User: How can a small protein cover a site that mixes greasy side chains, charged groups and exposed backbone? The target is the 13S globulin basic chain from Pentapetalae, and the binder is an 87-residue minibinder.

Target: GIDENVCTMKLRENIKSPQEADFYNPKAGRITTANSQKLPALRSLQMSAERGFLYSNGIYAPHWNINAHSALYVTRGNAKVQVVGDEGNKVFDDEVKQGQLIIVPQYFAVIKKAGNQGFEYVAFKTNDNAMINPLVGRLSAFRAIPEEVLRSSFQISSEEAEELKYGRQEALLLSEQSQQGKREVADEKERERF

Starting binder: MFKIYDKEDFKELKKKFKGEYADKIIEIMAEILSAWLEEDDDDDDDDDDEEEISEIVALIAYALLYYIQNPDLSVVLYFDLNELRSN

The predicted pose of the binder on its target:
């Protein structure tokens, strides 16, 4: 309608700057959201959108959508995407690339690891204020889950389960070259071979 | 996993979910996607971009409505829109 030019201009202004991102890690990428707080018309439609940029080596750490299904369309680059269902079974483990669409149901856990060209996407979600719950770090709900359940659900070692539950390096977006401080020099030498 | 592979699958989704609500969803999602794709923008080929955006958004909208109407659905849906657009 007549007001669409005004809404489009405001949306473009709100989403182009890294300072407008919901999550930003200068080594890994940024996540920007268009929800009903930014665009009130979305409330009656019960939809929202997310734009993601993961730089080369960027990882969107394991998470799940609390209140929405999420349709992710790849606009540039590629990523390895793994999805685990709500009973702990792996239901997708493959590369997605430009022009492909994957829909992850609510409650399914997902991790995205950008390829060497980076990974850009737009996701549309079935809630006007879509929310996620991270699976890593001290704010993760998974700290309450027994380690044995985590190991069986995600096919991981005891050491990996401990890091998942109690890791202090809490970021939704990570870089493969992100370091835990104490071992930063050694890890860089081992990984700098190119 | 459930895949939709061709234009007939898309026509079935469209036939099932077309309507005023879907049209409004498609309209606003197309504006969002268009705004985000035009970030680097000096491209003058707007007509092709609008048609492509509308097709992408319609497929996404109908697929999401499919999930909403099927609460027992517990599968990942996957499309390759490059394959749907080629002849």
């Amino acid at each position: 309608g007549i007001d669409e030019n005004v809404c489009t201009m405001k949306l473009r202004e709100n989403i182009k700057s890294p300072q407008e991102a919901d999550f930003y890690n200068p080594k890994a990428g940024r996540i920007t959201t268009a929800n009903s707080q930014k665009l009130p018309a979305l409330r009656s439609l019960q939809m929202s959108a997310e734009r993601g940029f993961l730089y080369s080596n960027g990882i969107y750490a394991p998470h799940w959508n609390i209140n929405a299904h999420s349709a992710l369309y790849v606009t540039r680059g590629n990523a390895k995407v793994q999805v685990v269902g709500d009973e702990g079974n792996k239901v997708f483990d493959d590369e997605v690339k430009q022009g492909q669409l994957i829909i992850v149901p609510q409650y399914f856990a997902v991790i995205k690891k950008a390829g060497n060209q980076g990974f850009e996407y737009v996701a549309f979600k079935t809630n006007d204020n879509a929310m996620i719950n991270p699976l890593v770090g001290r704010l993760s709900a998974f700290r309450a889950i027994p380690e044995e359940v985590l190991r069986s659900s995600f096919q991981i070692s005891s050491e990996e389960a401990e890091e998942l539950k109690y890791g202090r390096q809490e970021a939704l977006l990570l870089s493969e070259q992100s370091q835990q401080g104490k071992r930063e020099v050694a890890d860089e030498k081992e990984r700098e071979r190119f | 996993m459930f895949k939709i592979y061709d234009k007939e699958d898309f026509k079935e989704l469209k036939k099932k979910f077309k309507g005023e609500y879907a049209d409004k969803i498609i309209e606003i999602m197309a504006e969002i996607l268009s705004a985000w794709l035009e970030e680097d923008d000096d491209d003058d080929d707007d007509d092709d971009d609008e048609e492509e955006i509308s097709e992408i958004v319609a497929l996404i909208a109908y697929a999401l409505l499919y999930y909403i109407q099927n609460p027992d659905l517990s599968v990942v849906l996957y499309f390759d829109l490059n394959e749907l657009r080629s002849n």

Advisor: It has to bury nonpolar surface while giving polar groups partners in place of water. The starting design lays two helices and a short strand against the target. All structures and outcomes here are computed predictions, not measurements.

User: What do the binder replacements W36E and I56F do? Trp36 touches the target's Ile15, Ala34, Ala49, Glu50, Arg51 and Val122, and Ile56 meets its Tyr73.

Advisor: This mutant is predicted to bind far more weakly. Glu36 forms a salt bridge with target Arg51 but otherwise keeps only Val122, while Phe56 still meets Tyr73. A charge pair probably cannot repay the surface that the large ring buries.

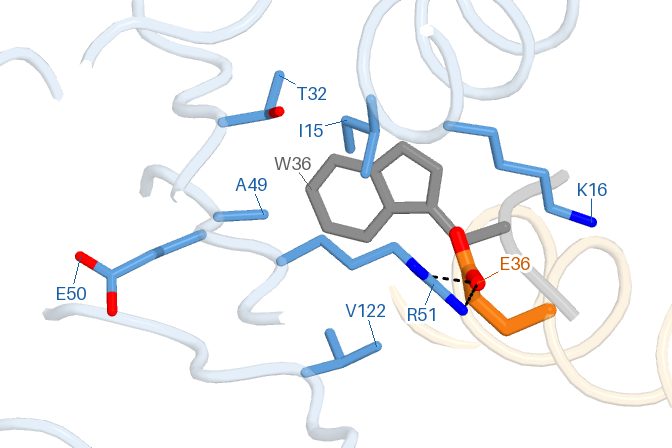
W36E near target Ile15, Ala49, Arg51 and Val122, with the old side chain gray, the new one orange and target residues blue. Throughout, dashed lines are the polar contacts of just the one model drawn; the description keeps to bonds found in a majority of the models.

User: What about E39D with L81Q? Glu39 pairs with target Arg51, and Leu81 rests on target Tyr73 while bonding to Gly99 through its backbone.

Advisor: The pair is expected to hurt. Gln81 keeps those contacts and adds a hydrogen bond to Tyr73, but Asp39 loses the salt bridge, perhaps because it is one carbon shorter.

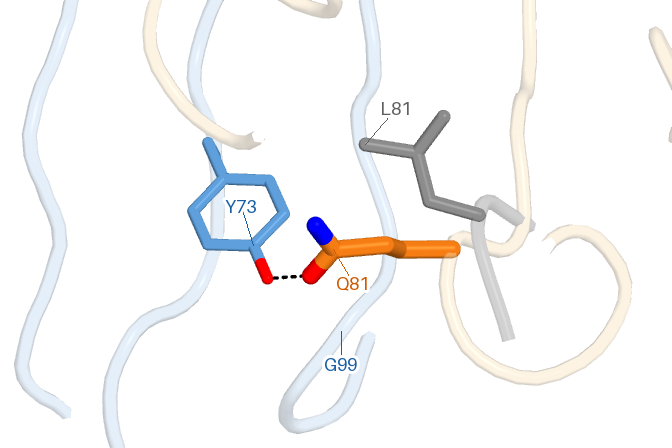
L81Q beside target Tyr73 and Gly99.

User: And I32P, A35F, A63R and L77H? On the target, Ile32 contacts Leu39, Ala49 and Phe124, Ala35 grazes Leu11 and Arg12, Ala63 grazes Ile103, and Leu77 pairs with Ile103's backbone.

Advisor: These are predicted to be severely damaging, and no reliable bound arrangement emerges. Proline is a plausible cause, since it interrupts a helix's hydrogen bonding, but any of the four could contribute.

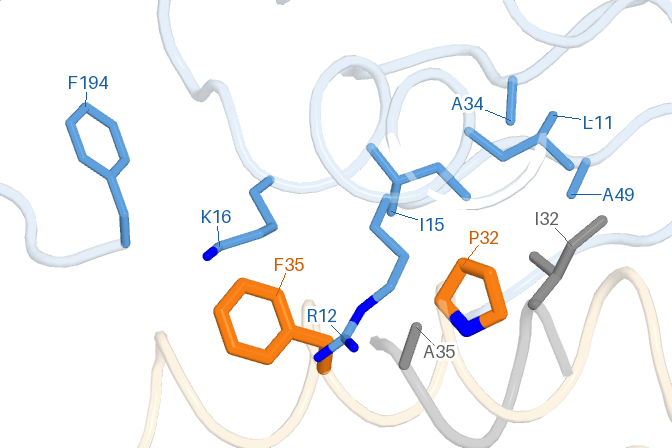
I32P and A35F near target Leu11, Arg12, Ile15 and Ala49.

User: How about Y21T, M29W, L77F and D80Y? The old residues meet the target's Leu45, Phe124, Ile103 and Gln100, respectively.

Advisor: Predicted binding falls sharply, and the binder's placement is too uncertain to read contacts from. Three enlarged side chains may crowd the interface.

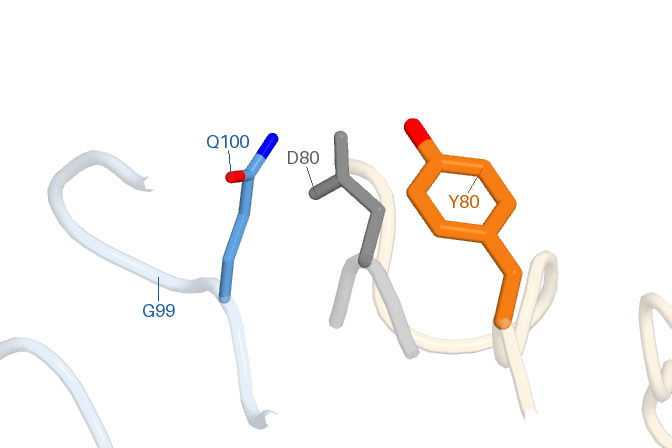
D80Y, overlaid on the earlier design's pose, beside target Gly99 and Gln100.

User: What happens with Y21W, M29R, W36L and Y67E? Tyr21 touches target Leu45, Met29 touches Phe124, Trp36 fills the patch around Ala49, and Tyr67 meets His69, Ile103 and Pro105.

Advisor: They are expected to hurt badly, again leaving no trustworthy pose. Placing two charges against largely nonpolar surface while shrinking Trp36 could explain it.

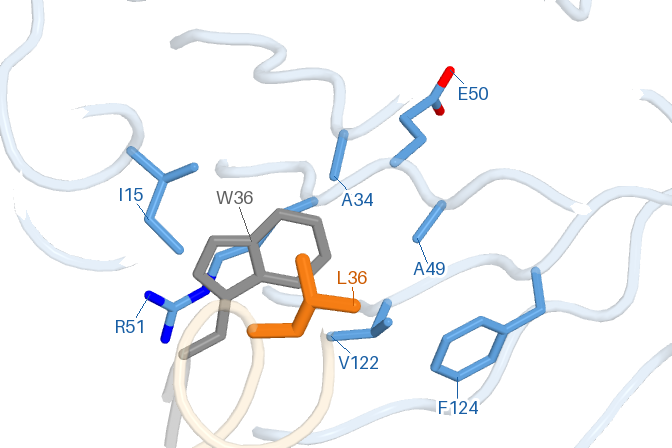
W36L, overlaid on the earlier design's pose, among target Ile15, Ala49, Arg51 and Val122.

User: And A35S with L64I? Ala35 skims the target's Leu11 and Arg12, while Leu64 contacts its His69, Ala71, Phe124 and Thr126.

Advisor: This combination is predicted to impair binding. Ser35 makes only glancing contacts, and Ile64 gains target Met47 but loses His69 and Thr126. Branching nearer the backbone may fit this spot less well.

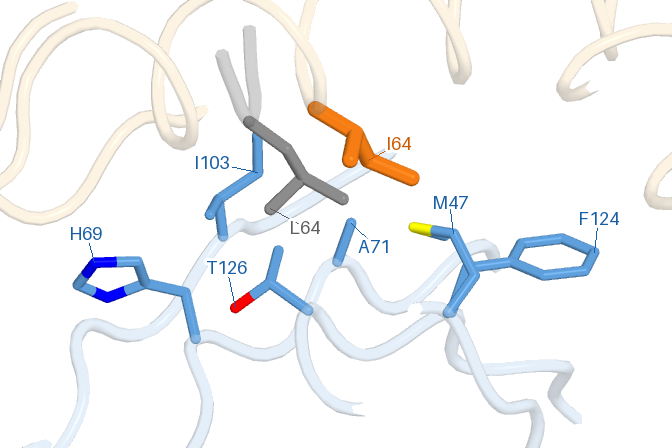
L64I among target Met47, His69, Ala71, Phe124 and Thr126.

User: What about I56T and S74K? Ile56 lies against target Tyr73, and Ser74 just brushes target Phe108.

Advisor: The mutant is predicted to bind more tightly and becomes the current lead, so both replacements carry forward. Thr56 keeps Tyr73, while Lys74 forms a salt bridge with target Asp86 and leans on Phe108. Lysine's long carbon chain and charged tip plausibly suit that pair, though its effect is not isolated.

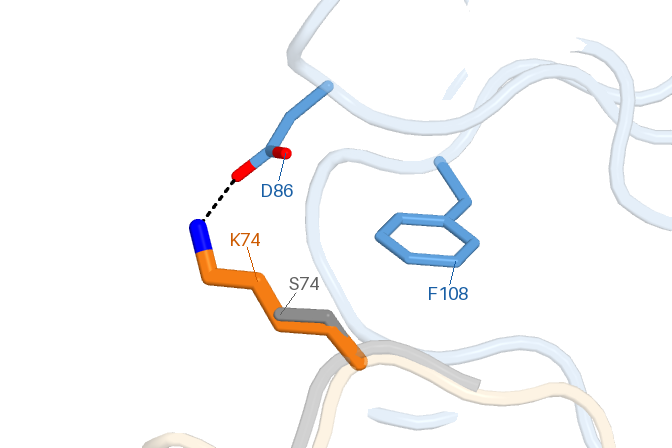
S74K beside target Asp86 and Phe108.

User: What do K24H, I32A, L33M and F79L do to the current lead? On the target, Lys24 touches Leu45, Ile32 touches Leu11, Ala49 and Phe124, Leu33 touches Val122, and Phe79 bonds to Leu101's backbone.

Advisor: A large loss of affinity is predicted. His24 and Leu79 keep their partners and Met33 shifts to target Tyr73 and Phe124, but Ala32 scarcely reaches Phe124. The small methyl group probably leaves a nonpolar gap.

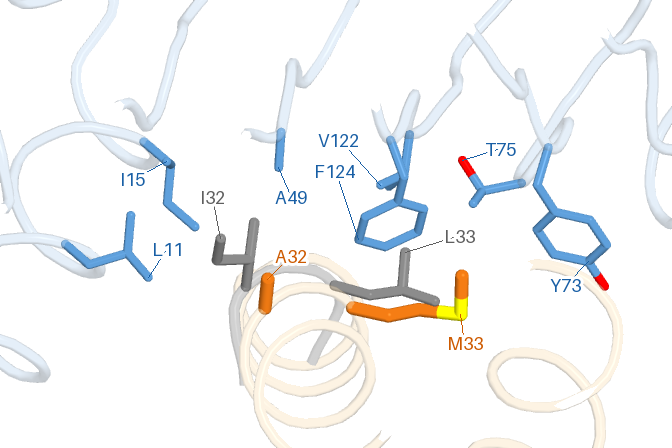
I32A and L33M near target Ala49, Tyr73, Val122 and Phe124.

User: And I28F, W36A, Y67S and D80R? Ile28 contacts target Leu42 and Leu45, Trp36 covers its broad patch, Tyr67 meets target His69, Ile103 and Pro105, and Asp80 hydrogen-bonds to Gln100.

Advisor: The set is predicted to be damaging. Phe28 spreads onto more of the target, including Leu11, Met47 and Phe124, but Ala36 retains only Arg51, and Ser67 and Arg80 hardly engage. Those losses seem to outweigh the gain.

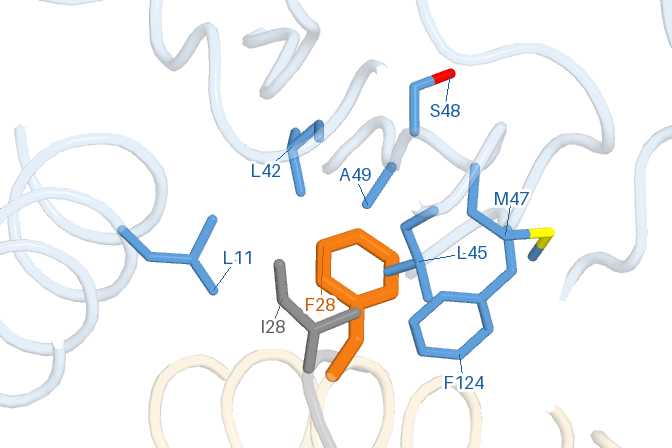
I28F among target Leu11, Leu42, Leu45, Met47 and Phe124.

User: How do E27G, S34K, A35F and V75M fare? Glu27 has no lasting partner, Ser34 grazes target Arg12, Ala35 touches Arg12 and Ile15, and Val75 skims Ile103, Pro105 and Phe108.

Advisor: They are predicted to be tolerated, with no clear change, so the current lead stays. Phe35 lies against target Ile15 and Lys16, and the other three make little or no contact. These positions probably sit at the rim, where there is room.

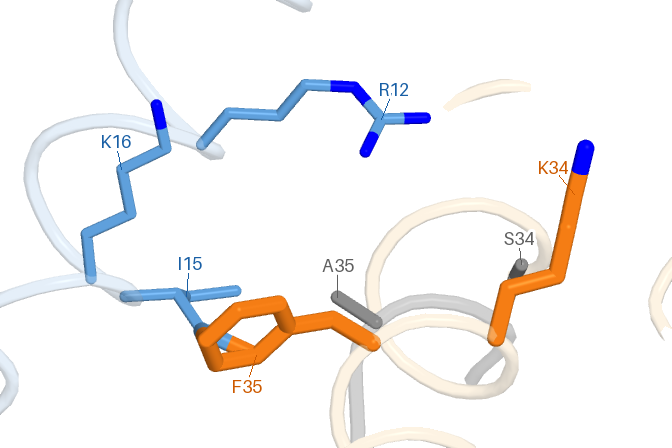
A35F and S34K near target Arg12, Ile15 and Lys16.

User: What about Y78M and N82Y? Tyr78 contacts the target's Phe92 and Val96 and hydrogen-bonds to Gln100, while Asn82 bonds to the backbone of its Gln98.

Advisor: Weaker binding is predicted. Met78 keeps only Phe92, Tyr82 merely brushes target Gly99, and the binder's Asp80 also loses its bond to Gln100. Dismantling this polar network is the likely cost.

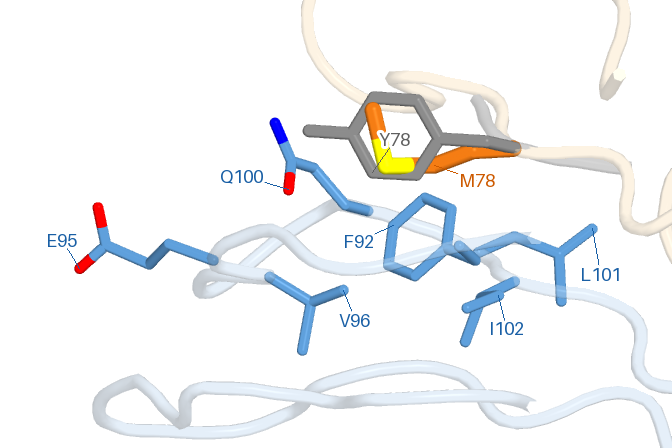
Y78M near target Phe92, Val96 and Gln100.

User: And I25E, M29F, E31D and L77V? On the target, Ile25 contacts Leu45 and Met47, Met29 contacts Phe124, Glu31 touches Leu11 and pairs with Arg12, and Leu77 lies along Ile103.

Advisor: Together they are predicted to impair binding greatly. Glu25 loses Met47, Asp31 trades its contacts for a hydrogen bond to target Thr8, and the binder's Tyr21 leaves Leu45. Phe29 gains contacts and Val77 keeps Ile103. A carboxylate beside greasy Leu45 is one likely penalty.

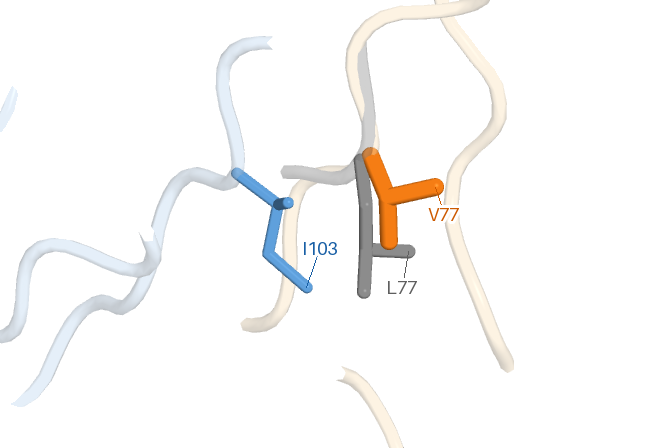
L77V beside target Ile103.

User: What do A35I, D40H, I68Q and F79I do? Ala35 touches target Arg12 and Ile15, Asp40 pairs with Arg51 but sits near Glu120, Ile68 meets Thr126, and Phe79 bonds to Leu101's backbone.

Advisor: They are predicted to be advantageous, and all four pass into the current lead. Ile35 additionally reaches target Leu11, His40 gives up both the salt bridge and the like-charge neighbor, and Gln68 and Ile79 keep their partners. More nonpolar burial and less repulsion may contribute, but no single replacement can be credited.

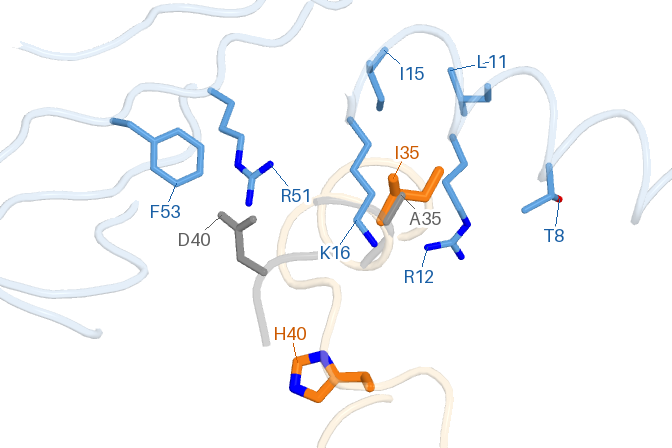
A35I and D40H near target Leu11, Arg12, Ile15 and Arg51.

User: How about I25W, W36Y, K74W and V76I? On the target, Ile25 meets Leu45 and Met47, Trp36 spans Ile15 to Val122, Lys74 engages Asp86 and Phe108, and Val76 contacts Val83, Phe92 and Ile102.

Advisor: This mutant is expected to bind more weakly. Trp25 keeps its partners and Ile76 gains some, but Tyr36 loses target Ala34, Ala49 and Glu50, and Trp74 touches only His69. The smaller ring at 36 and the missing salt bridge are likely causes.

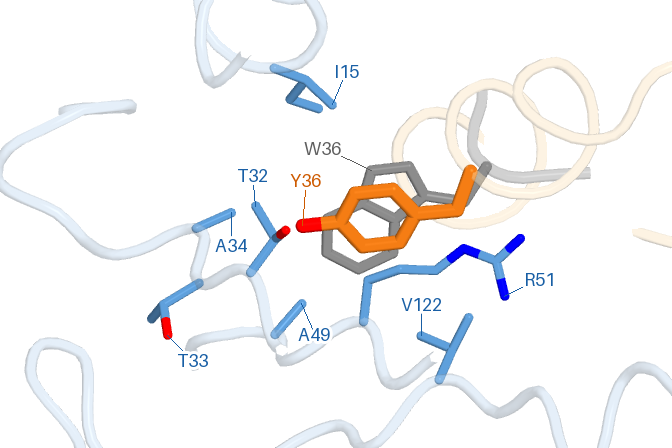
W36Y among target Ile15, Ala34, Ala49, Arg51 and Val122.

User: What if T56I, Q68I, K74S and I79F restore four starting residues? These positions currently meet the target's Tyr73, Thr126, Asp86 and Phe108, and Leu101.

Advisor: Reverting them is expected to hurt. Ser74 loses the Asp86 salt bridge and only skims Phe108, while the other three keep their partners. That points toward Lys74 being useful, although the comparison supports only the four as a group.

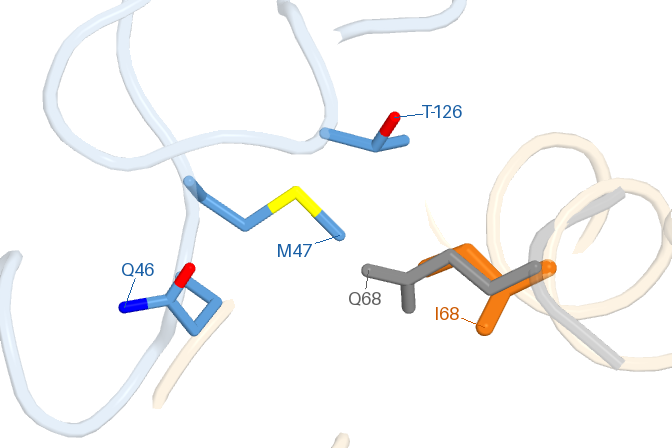
Q68I near target Gln46, Met47 and Thr126.

User: And E52F, V76Y, I79V and D80Y? Glu52 has no regular partner, Val76 contacts target Val83, Phe92 and Ile102, and Ile79 and Asp80 hydrogen-bond to Leu101 and Gln100.

Advisor: The predicted damage is large. Phe52 only grazes target Tyr73, Tyr76 swaps Val83 for Ile103, and both hydrogen bonds disappear. The bulky tyrosines may pry the binder's strand away from the target's.

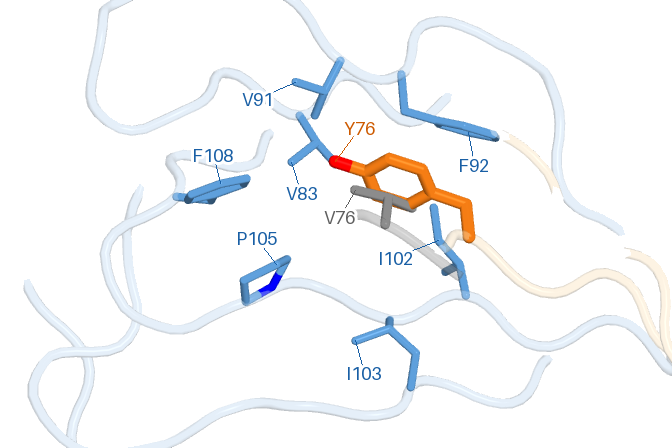
V76Y among target Val83, Phe92, Ile102 and Ile103.

User: What about W36Y with D80T? Trp36 bonds to the backbone of target Ile15 and covers the patch around Ala49, and Asp80 bonds to target Gln100.

Advisor: The pair is predicted to impair binding. Thr80 preserves the Gln100 bond, whereas Tyr36 loses the Ile15 bond along with Ala34, Ala49 and Glu50. Tyrosine apparently cannot match the reach of tryptophan's double ring.

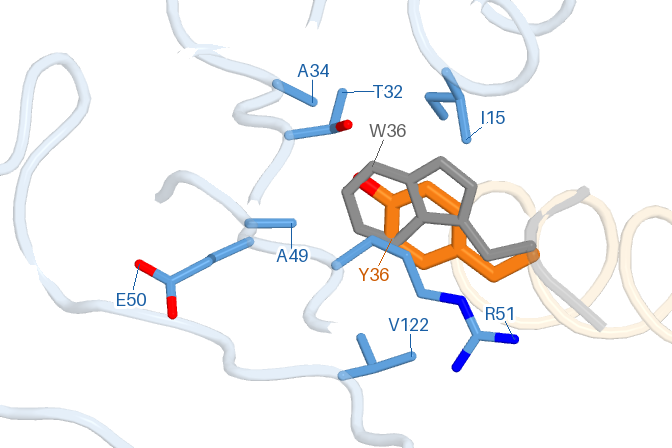
W36Y beside target Ile15, Ala34, Ala49, Glu50 and Arg51.

User: And I32V, L73F, L77Y and R85I? On the target, Ile32 contacts Ala49 and Phe124, Leu73 grazes Pro105, Leu77 lies along Ile103, and Arg85 grazes Tyr73.

Advisor: Much weaker binding is predicted. Val32 makes only faint contacts, and the binder's Ile28 loses target Leu39 and Leu42. Phe73 reaches target His69, Tyr77 keeps Ile103, and Ile85 has no partner. Shortening residue 32 may loosen the helix's fit, while the contacts reveal no cost for Tyr77.

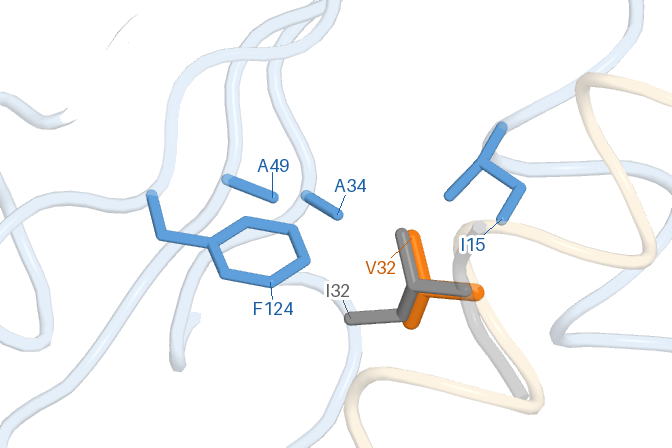
I32V near target Ile15, Ala34, Ala49 and Phe124.

User: Which design comes out best, and what does this target want?

Advisor: The best is the current lead, carrying A35I, D40H, I56T, I68Q, S74K and F79I. It is predicted to bind more tightly than the start, with a confidently modelled interface.

Final binder: MFKIYDKEDFKELKKKFKGEYADKIIEIMAEILSIWLEEHDDDDDDDDDEEEISETVALIAYALLYYQQNPDLKVVLYIDLNELRSN

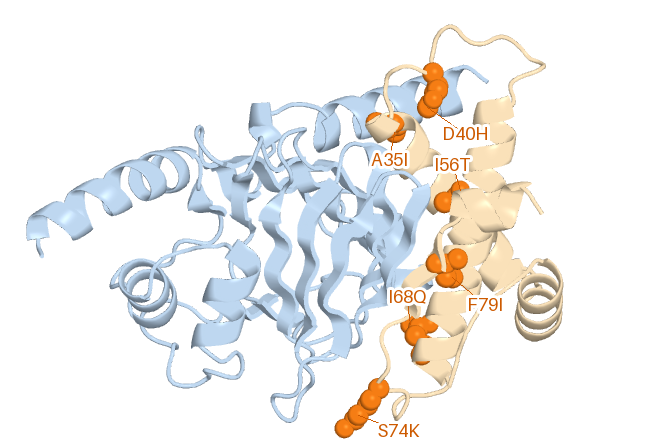
The whole final complex, with the target pale blue, the binder pale orange and side chains that differ from the start as orange spheres.

The predictions favor a nonpolar helical face, with the binder's Ile25, Ile28, Met29, Ile32 and Leu64 covering the target surface around Leu45, Met47, Ala49 and Phe124. Beside it, they favor tryptophan at binder position 36, spanning the target's Ile15, Ala49, Arg51 and Val122. Every mutant that replaces Trp36 or Ile32 fares worse, though always with other replacements present.

They also favor intact strand pairing, with binder Leu77, Ile79 and Leu81 bonded to the backbone of target Ile103, Leu101 and Gly99. Around it belong a compact nonpolar residue at binder position 76, Tyr78 against target Phe92, and small hydrogen-bonding side chains at 80 and 82. Lysine at 74 appears to suit target Asp86 and Phe108, and position 35 has room for a larger hydrophobic group.

The predictions argue against shrinking residues 32 or 36, putting charges or proline in the nonpolar face, and crowding the strand region with aromatic rings at 76, 77 or 80.